Q: The target is Protein VAC14 homolog, from vertebrates: MNTEKDLSPLTPTIVRSLNDKMYEKRKVAALEIEKLVREFVSQNNAPLVKCLIQVLSQEFALSLQPHSRKGGLIGLAACAIGLGKVRPLDTVGVDVSCPVMFALY

The starting binder is: QQQSLSAAQRRRRRRRLARRFSRGRREAVEEAFEFIHMRSPAMGLSPEEQEELEEAAIKIFEAIIAQ

This is the structural model for those sequences.
Amino acid sequence: MNTEKDLSPLTPTIVRSLNDKMYEKRKVAALEIEKLVREFVSQNNAPLVKCLIQVLSQEFALSLQPHSRKGGLIGLAACAIGLGKVRPLDTVGVDVSCPVMFALY
Amino acid sequence: QQQSLSAAQRRRRRRRLARRFSRGRREAVEEAFEFIHMRSPAMGLSPEEQEELEEAAIKIFEAIIAQ
């Protein structure tokens, strides 16, 4: 039961680093997120990519905590990188994977 | 025809975008673009691909802020 730390697919270690006050820690977390996106794409697991983007948007980028906002935006940049390199956004169904992605058009 | 921006032009564009955000979010946006800049050469992205990636990130960031 993942009710307490249900920020899946983010691991607790990634979550801690993404919320860190030090840019270097948030950068490391973003690199891990980029790797996760590539893995999910290679597995054709669009639902997990969508879930990851939703968590980063809702729990980080829209947070009232300044470091969480920084973590959210750098994490979403990592998602864009992972999707864009392997699958251009227009070929991965950006409009079907997440409400945040609607703004891409 | 090639439609790419120089590094200086991209820096100016990012700064204009950042000014549209609240002060606290401005730093987050700049940090996110630094990450994109660091990753783009390592991935071998063309200047056009990097512009597309930056534009996609901008639209994501704007959608979040409009919330």

A: The structures and outcomes discussed here are a model's predictions, plausible but never measured.

Q: Binder E31 touches target Y23 and forms a salt bridge with R26, while binder I36 rests on target A77. Is E31K/I36V predicted to bind worse?

A: Yes, much worse, with no reliable pose. Lysine probably turns attraction to R26 into repulsion, though I36V may share the blame.

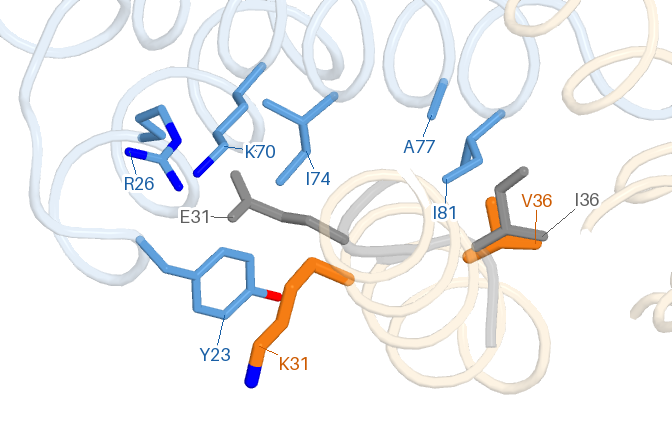
E31K/I36V near target Y23, R26 and A77, with old side chains gray, new ones orange and target residues blue. In every panel, a dashed line is a polar contact in that particular model; a bond that most other predictions lack is treated as absent in the text.

Q: Binder F35 sits among target K27, A30, L31, I74, A78 and I81; binder K59 has no lasting contact. What does F35H/K59D do to engagement?

A: It probably weakens it, and the pose becomes uncertain. The smaller, polar histidine likely suits that greasy pocket poorly, but its effect isn't isolated.

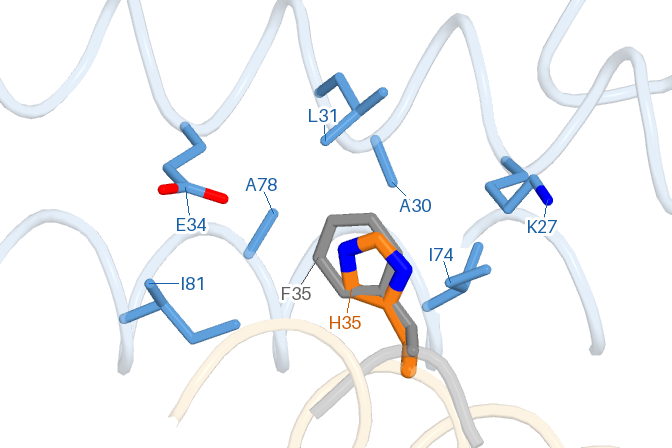
F35H among target A30, L31, I74 and I81.

Q: E31Y alone replaces the binder's partner for target R26. Keep or toss?

A: Toss; predicted binding worsens, with no dependable pose. Tyrosine cannot form the salt bridge, which suggests the acid matters.

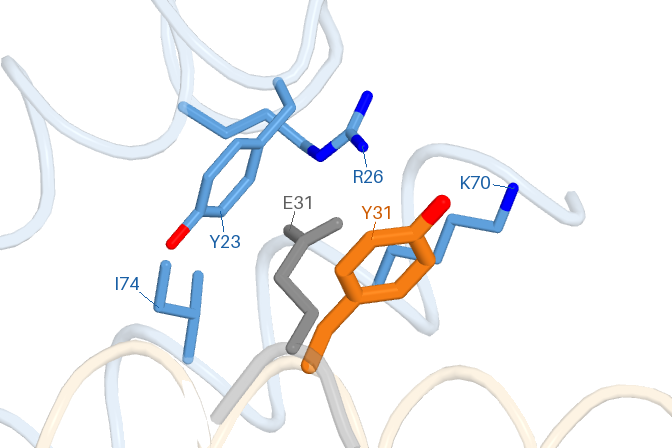
E31Y beside target Y23 and R26.

Q: E31I/A32F changes that glutamate and binder A32, which lies against target L73. Stronger or weaker than the best design so far?

A: Far weaker in the model, which cannot place it confidently. The acid is gone again, and phenylalanine may crowd a tight spot.

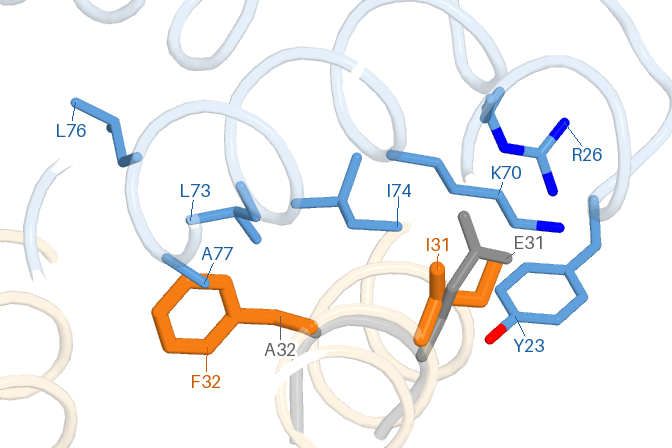
E31I/A32F overlaid on the earlier pose, near target R26 and L73.

Q: Does A32V, at that same contact with target L73, help or hurt?

A: It is predicted to hurt. Valine reaches target L73 and I74, but binder I36 loses target A77. Even modest bulk here may push the helices apart.

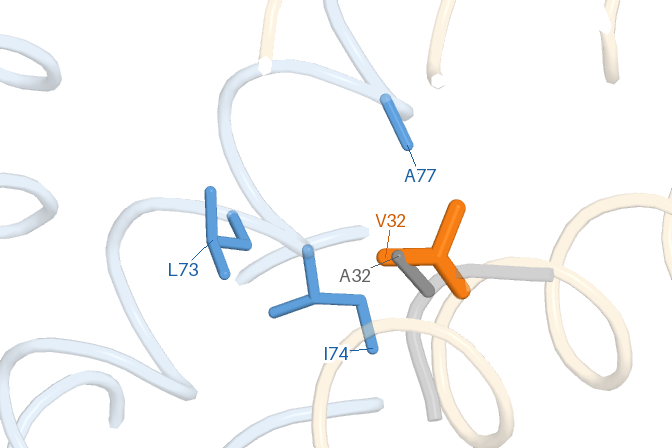
A32V beside target L73, I74 and A77.

Q: Binder E27 forms a salt bridge with target K70, and binder F35 fills its pocket. Is E27M/F35M expected to bind worse?

A: Yes, far worse, without a trustworthy pose. A charge pair and an aromatic ring vanish together, so either could be responsible.

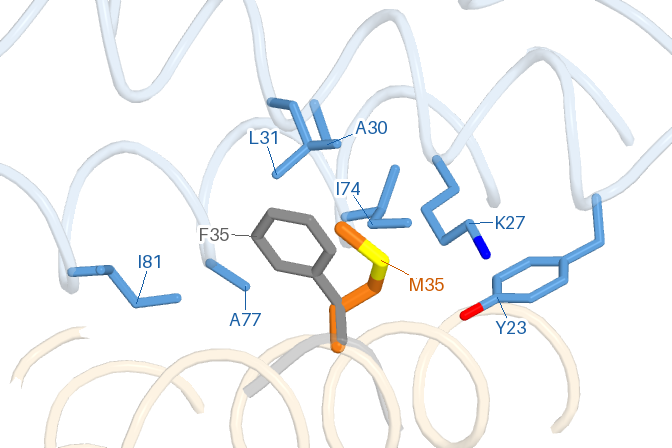
F35M overlaid on the earlier pose, near target A30, L31 and I74.

Q: Binder R25 lies against the similarly charged target R69, E31 pairs with target R26, and loop residue L45 grazes target K85. What do you predict for R25M/E31Y/L45I?

A: Probably weaker engagement. M25 touches target R69, K70 and L73, I45 reaches target I81, and Y31 keeps only target Y23. Other contacts shift, and the gains apparently fail to offset the missing salt bridge.

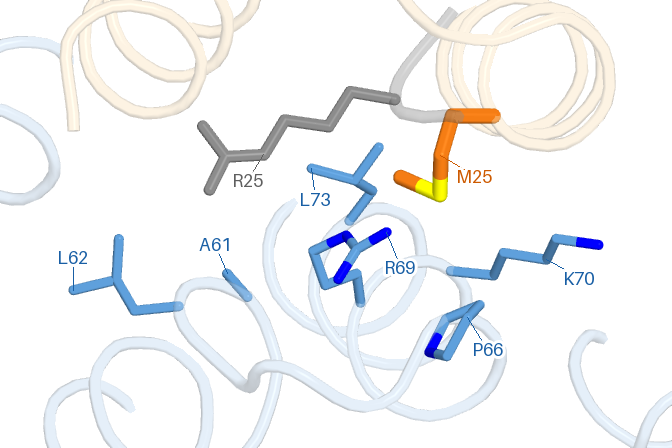
R25M near target R69, K70 and L73.

Q: In the binder's third helix, K59 has no stable partner, A63 brushes target V100, and I64 meets target A61 and L62. K59T/A63L/I64L: keep or toss?

A: Toss; modelled binding worsens and the pose is unclear. The leucines may fit badly, but no single replacement can be blamed.

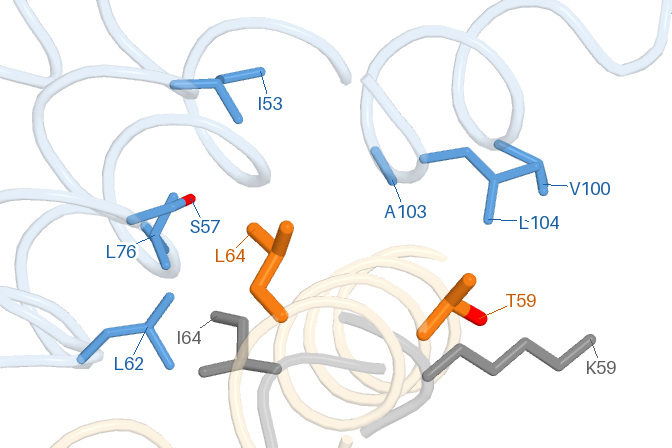
I64L and K59T near target S57, L62 and V100.

Q: Binder R39 lies on target L31 and I81 and forms a salt bridge with target E34, close to target R38. Is E31P/R39K, which also changes R26's partner, stronger or weaker?

A: Much weaker by prediction, with no settled pose. Proline removes the acid and probably distorts the helix, so lysine's own effect is unknown.

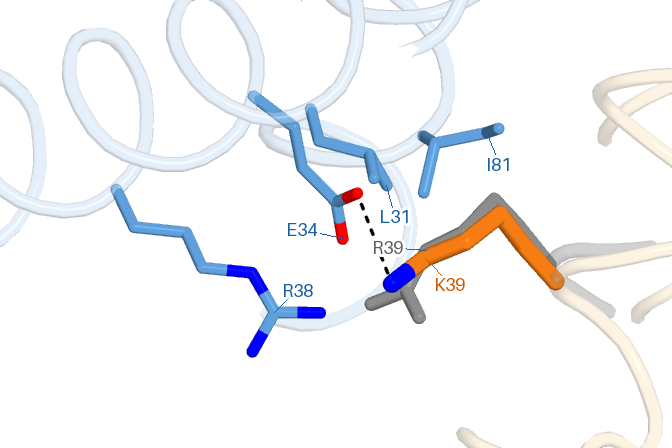
R39K near target L31, E34, R38 and I81.

Q: Does R39N alone, at that contact with target E34, help or hurt?

A: It is predicted to hurt badly, leaving no reliable pose. Short, neutral asparagine presumably supplies neither the charge for E34 nor the reach across target L31 and I81.

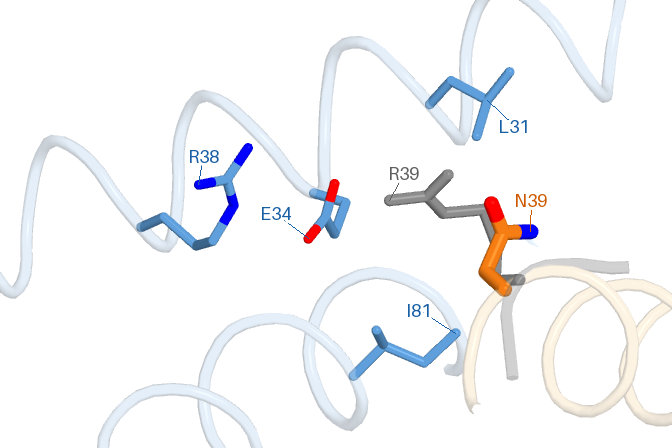
R39N near target L31, E34 and I81.

Q: Binder I64 touches target A61 and L62. Is I64V expected to bind worse?

A: No, better, and it becomes the best design so far. Valine contacts target S57 and L76; binder I65 gains target L73, while binder A56 loses target L89. The smaller side chain may let the helix settle more comfortably.

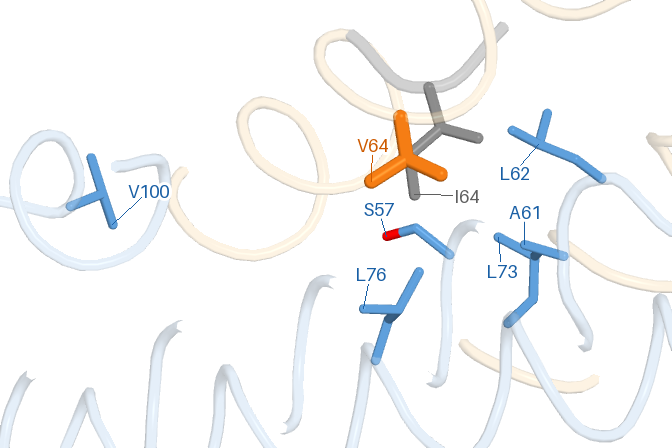
I64V among target S57, A61, L62 and L76.

Q: Binder A56 now only grazes target V100. What is the consequence of A56R?

A: Probably no change in engagement. Arginine reaches target G84, apparently adding little, and is not carried forward.

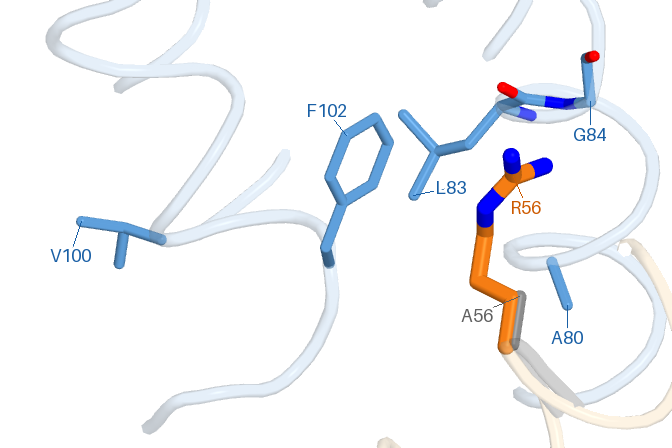
A56R near target A80, G84 and V100.

Q: F35P/A56W changes the binder's pocket-filling ring and that alanine near target V100. Keep or toss?

A: Toss; predicted binding drops sharply and the pose is unresolved. Proline likely empties the pocket and disrupts the helix, obscuring tryptophan's effect.

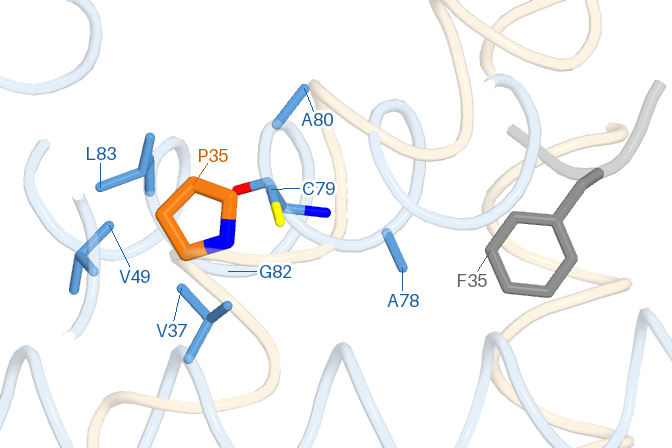
F35P overlaid on the earlier pose, near target A78, C79 and A80.

Q: Binder V29 rests on target L73, P47 has no persistent contact, and A56 skims target V100. Is V29A/P47G/A56R stronger or weaker than the best design so far?

A: Stronger in the model, so all three stay. R56 hydrogen-bonds to the backbone of target A80 and G84, and binder G24's backbone bonds to target R69. A29 scarcely reaches target L73, G47 stays unengaged, and V64 loses target L76. The new bonds may explain the gain, but A56R alone was neutral, so its companions seem to matter.

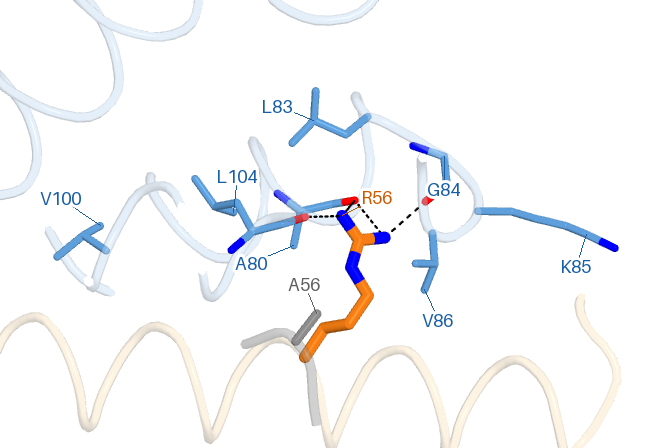
A56R beside target A80, G84 and K85.

Q: Binder loop residue R25 leans on target R69. Does R25Q help or hurt?

A: Neither, by prediction, so R25 stays. Glutamine only brushes target R69 and L73. Binder A28 gains R69, but E27 loses its salt bridge to target K70 and R56 its packing on target A80. Removing a positive charge near R69 may merely offset those losses.

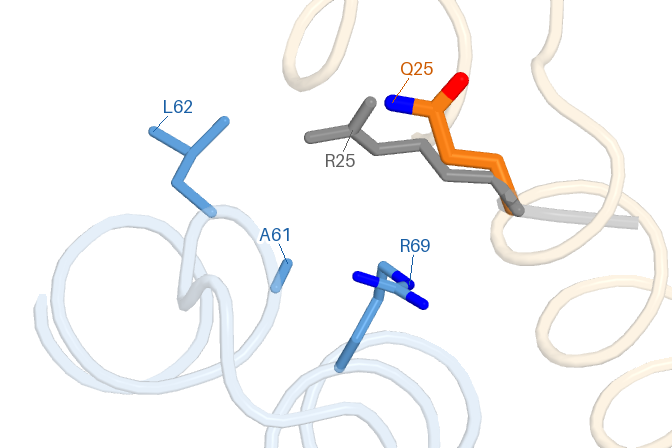
R25Q near target L62 and R69.

Q: Binder I36 sits on target A77, and binder I60 on target L76. Is I36V/I60L predicted to bind worse?

A: Yes, far worse. V36 hardly reaches target A77 and I81, L60 shifts to target L89, and binder G24 loses its bond to target R69. Both isoleucines may provide a close fit, though neither replacement is tested alone.

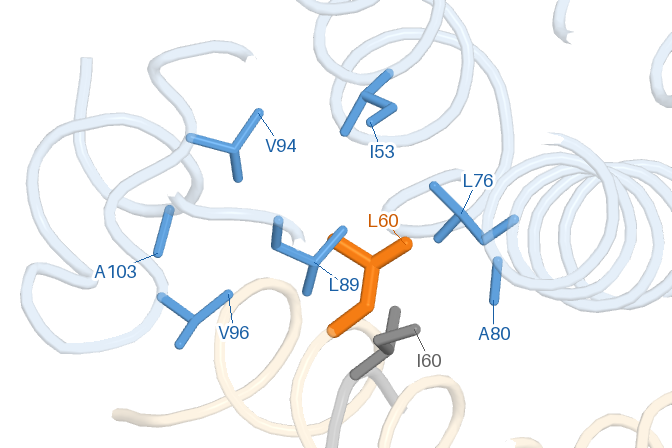
I60L near target L76, A80 and L89.

Q: Neither binder K59 nor I65 holds a steady target contact here. What do you predict for K59R/I65L?

A: Probably stronger engagement, and both are kept. R59 still has no regular partner, and L65 just grazes target A61 and L62, so the contacts don't explain the gain.

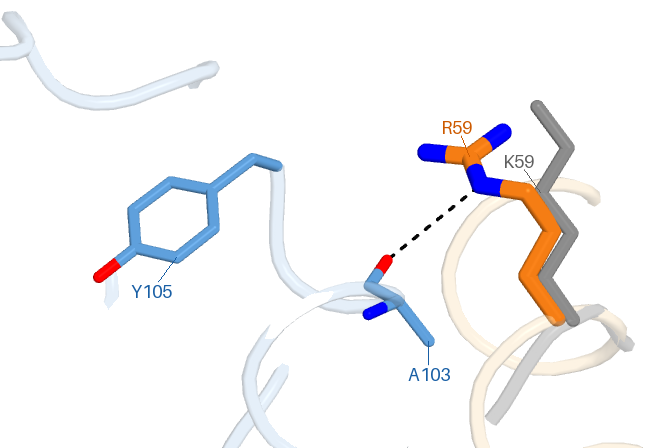
K59R near target A103 and Y105.

Q: Which design comes out best overall?

A: The V29A/P47G/A56R/K59R/I64V/I65L mutant, predicted to bind far better than the start, with a confidently modelled interface: QQQSLSAAQRRRRRRRLARRFSRGRREAAEEAFEFIHMRSPAMGLSGEEQEELEERAIRIFEAVLAQ

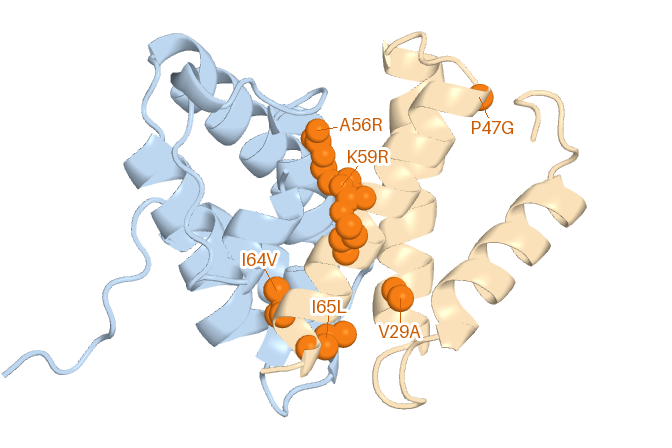
The final complex, with the target pale blue, the binder pale orange and the changed side chains as orange spheres.

Q: What does this target want from a binder?

A: The predictions favor a hydrophobic core bordered by matching charges. On the binder's second helix, F35 fills the pocket around target A30, L31, I74, A78 and I81. Small A32 lies against target L73, and I36 covers target A77. Acidic E31 pairs with target R26, and long, positive R39 with target E34. Binder E27 pairs with target K70, though one mutant loses that bridge at no net predicted cost.

On the third helix, the predictions favor hydrophobic L53, I60 and F61 across target L73, L76, A80 and I81, with compact valine at 64. At the edge, binder E49 pairs with target K85, and R56 bonds to the target backbone, although arginine there gives no predicted gain alone.

The model disfavors removing the acid at binder position 31, enlarging 32, or putting asparagine at 39. On evidence from combined replacements only, it also argues against losing F35, altering I36 and I60, or placing proline within the second helix.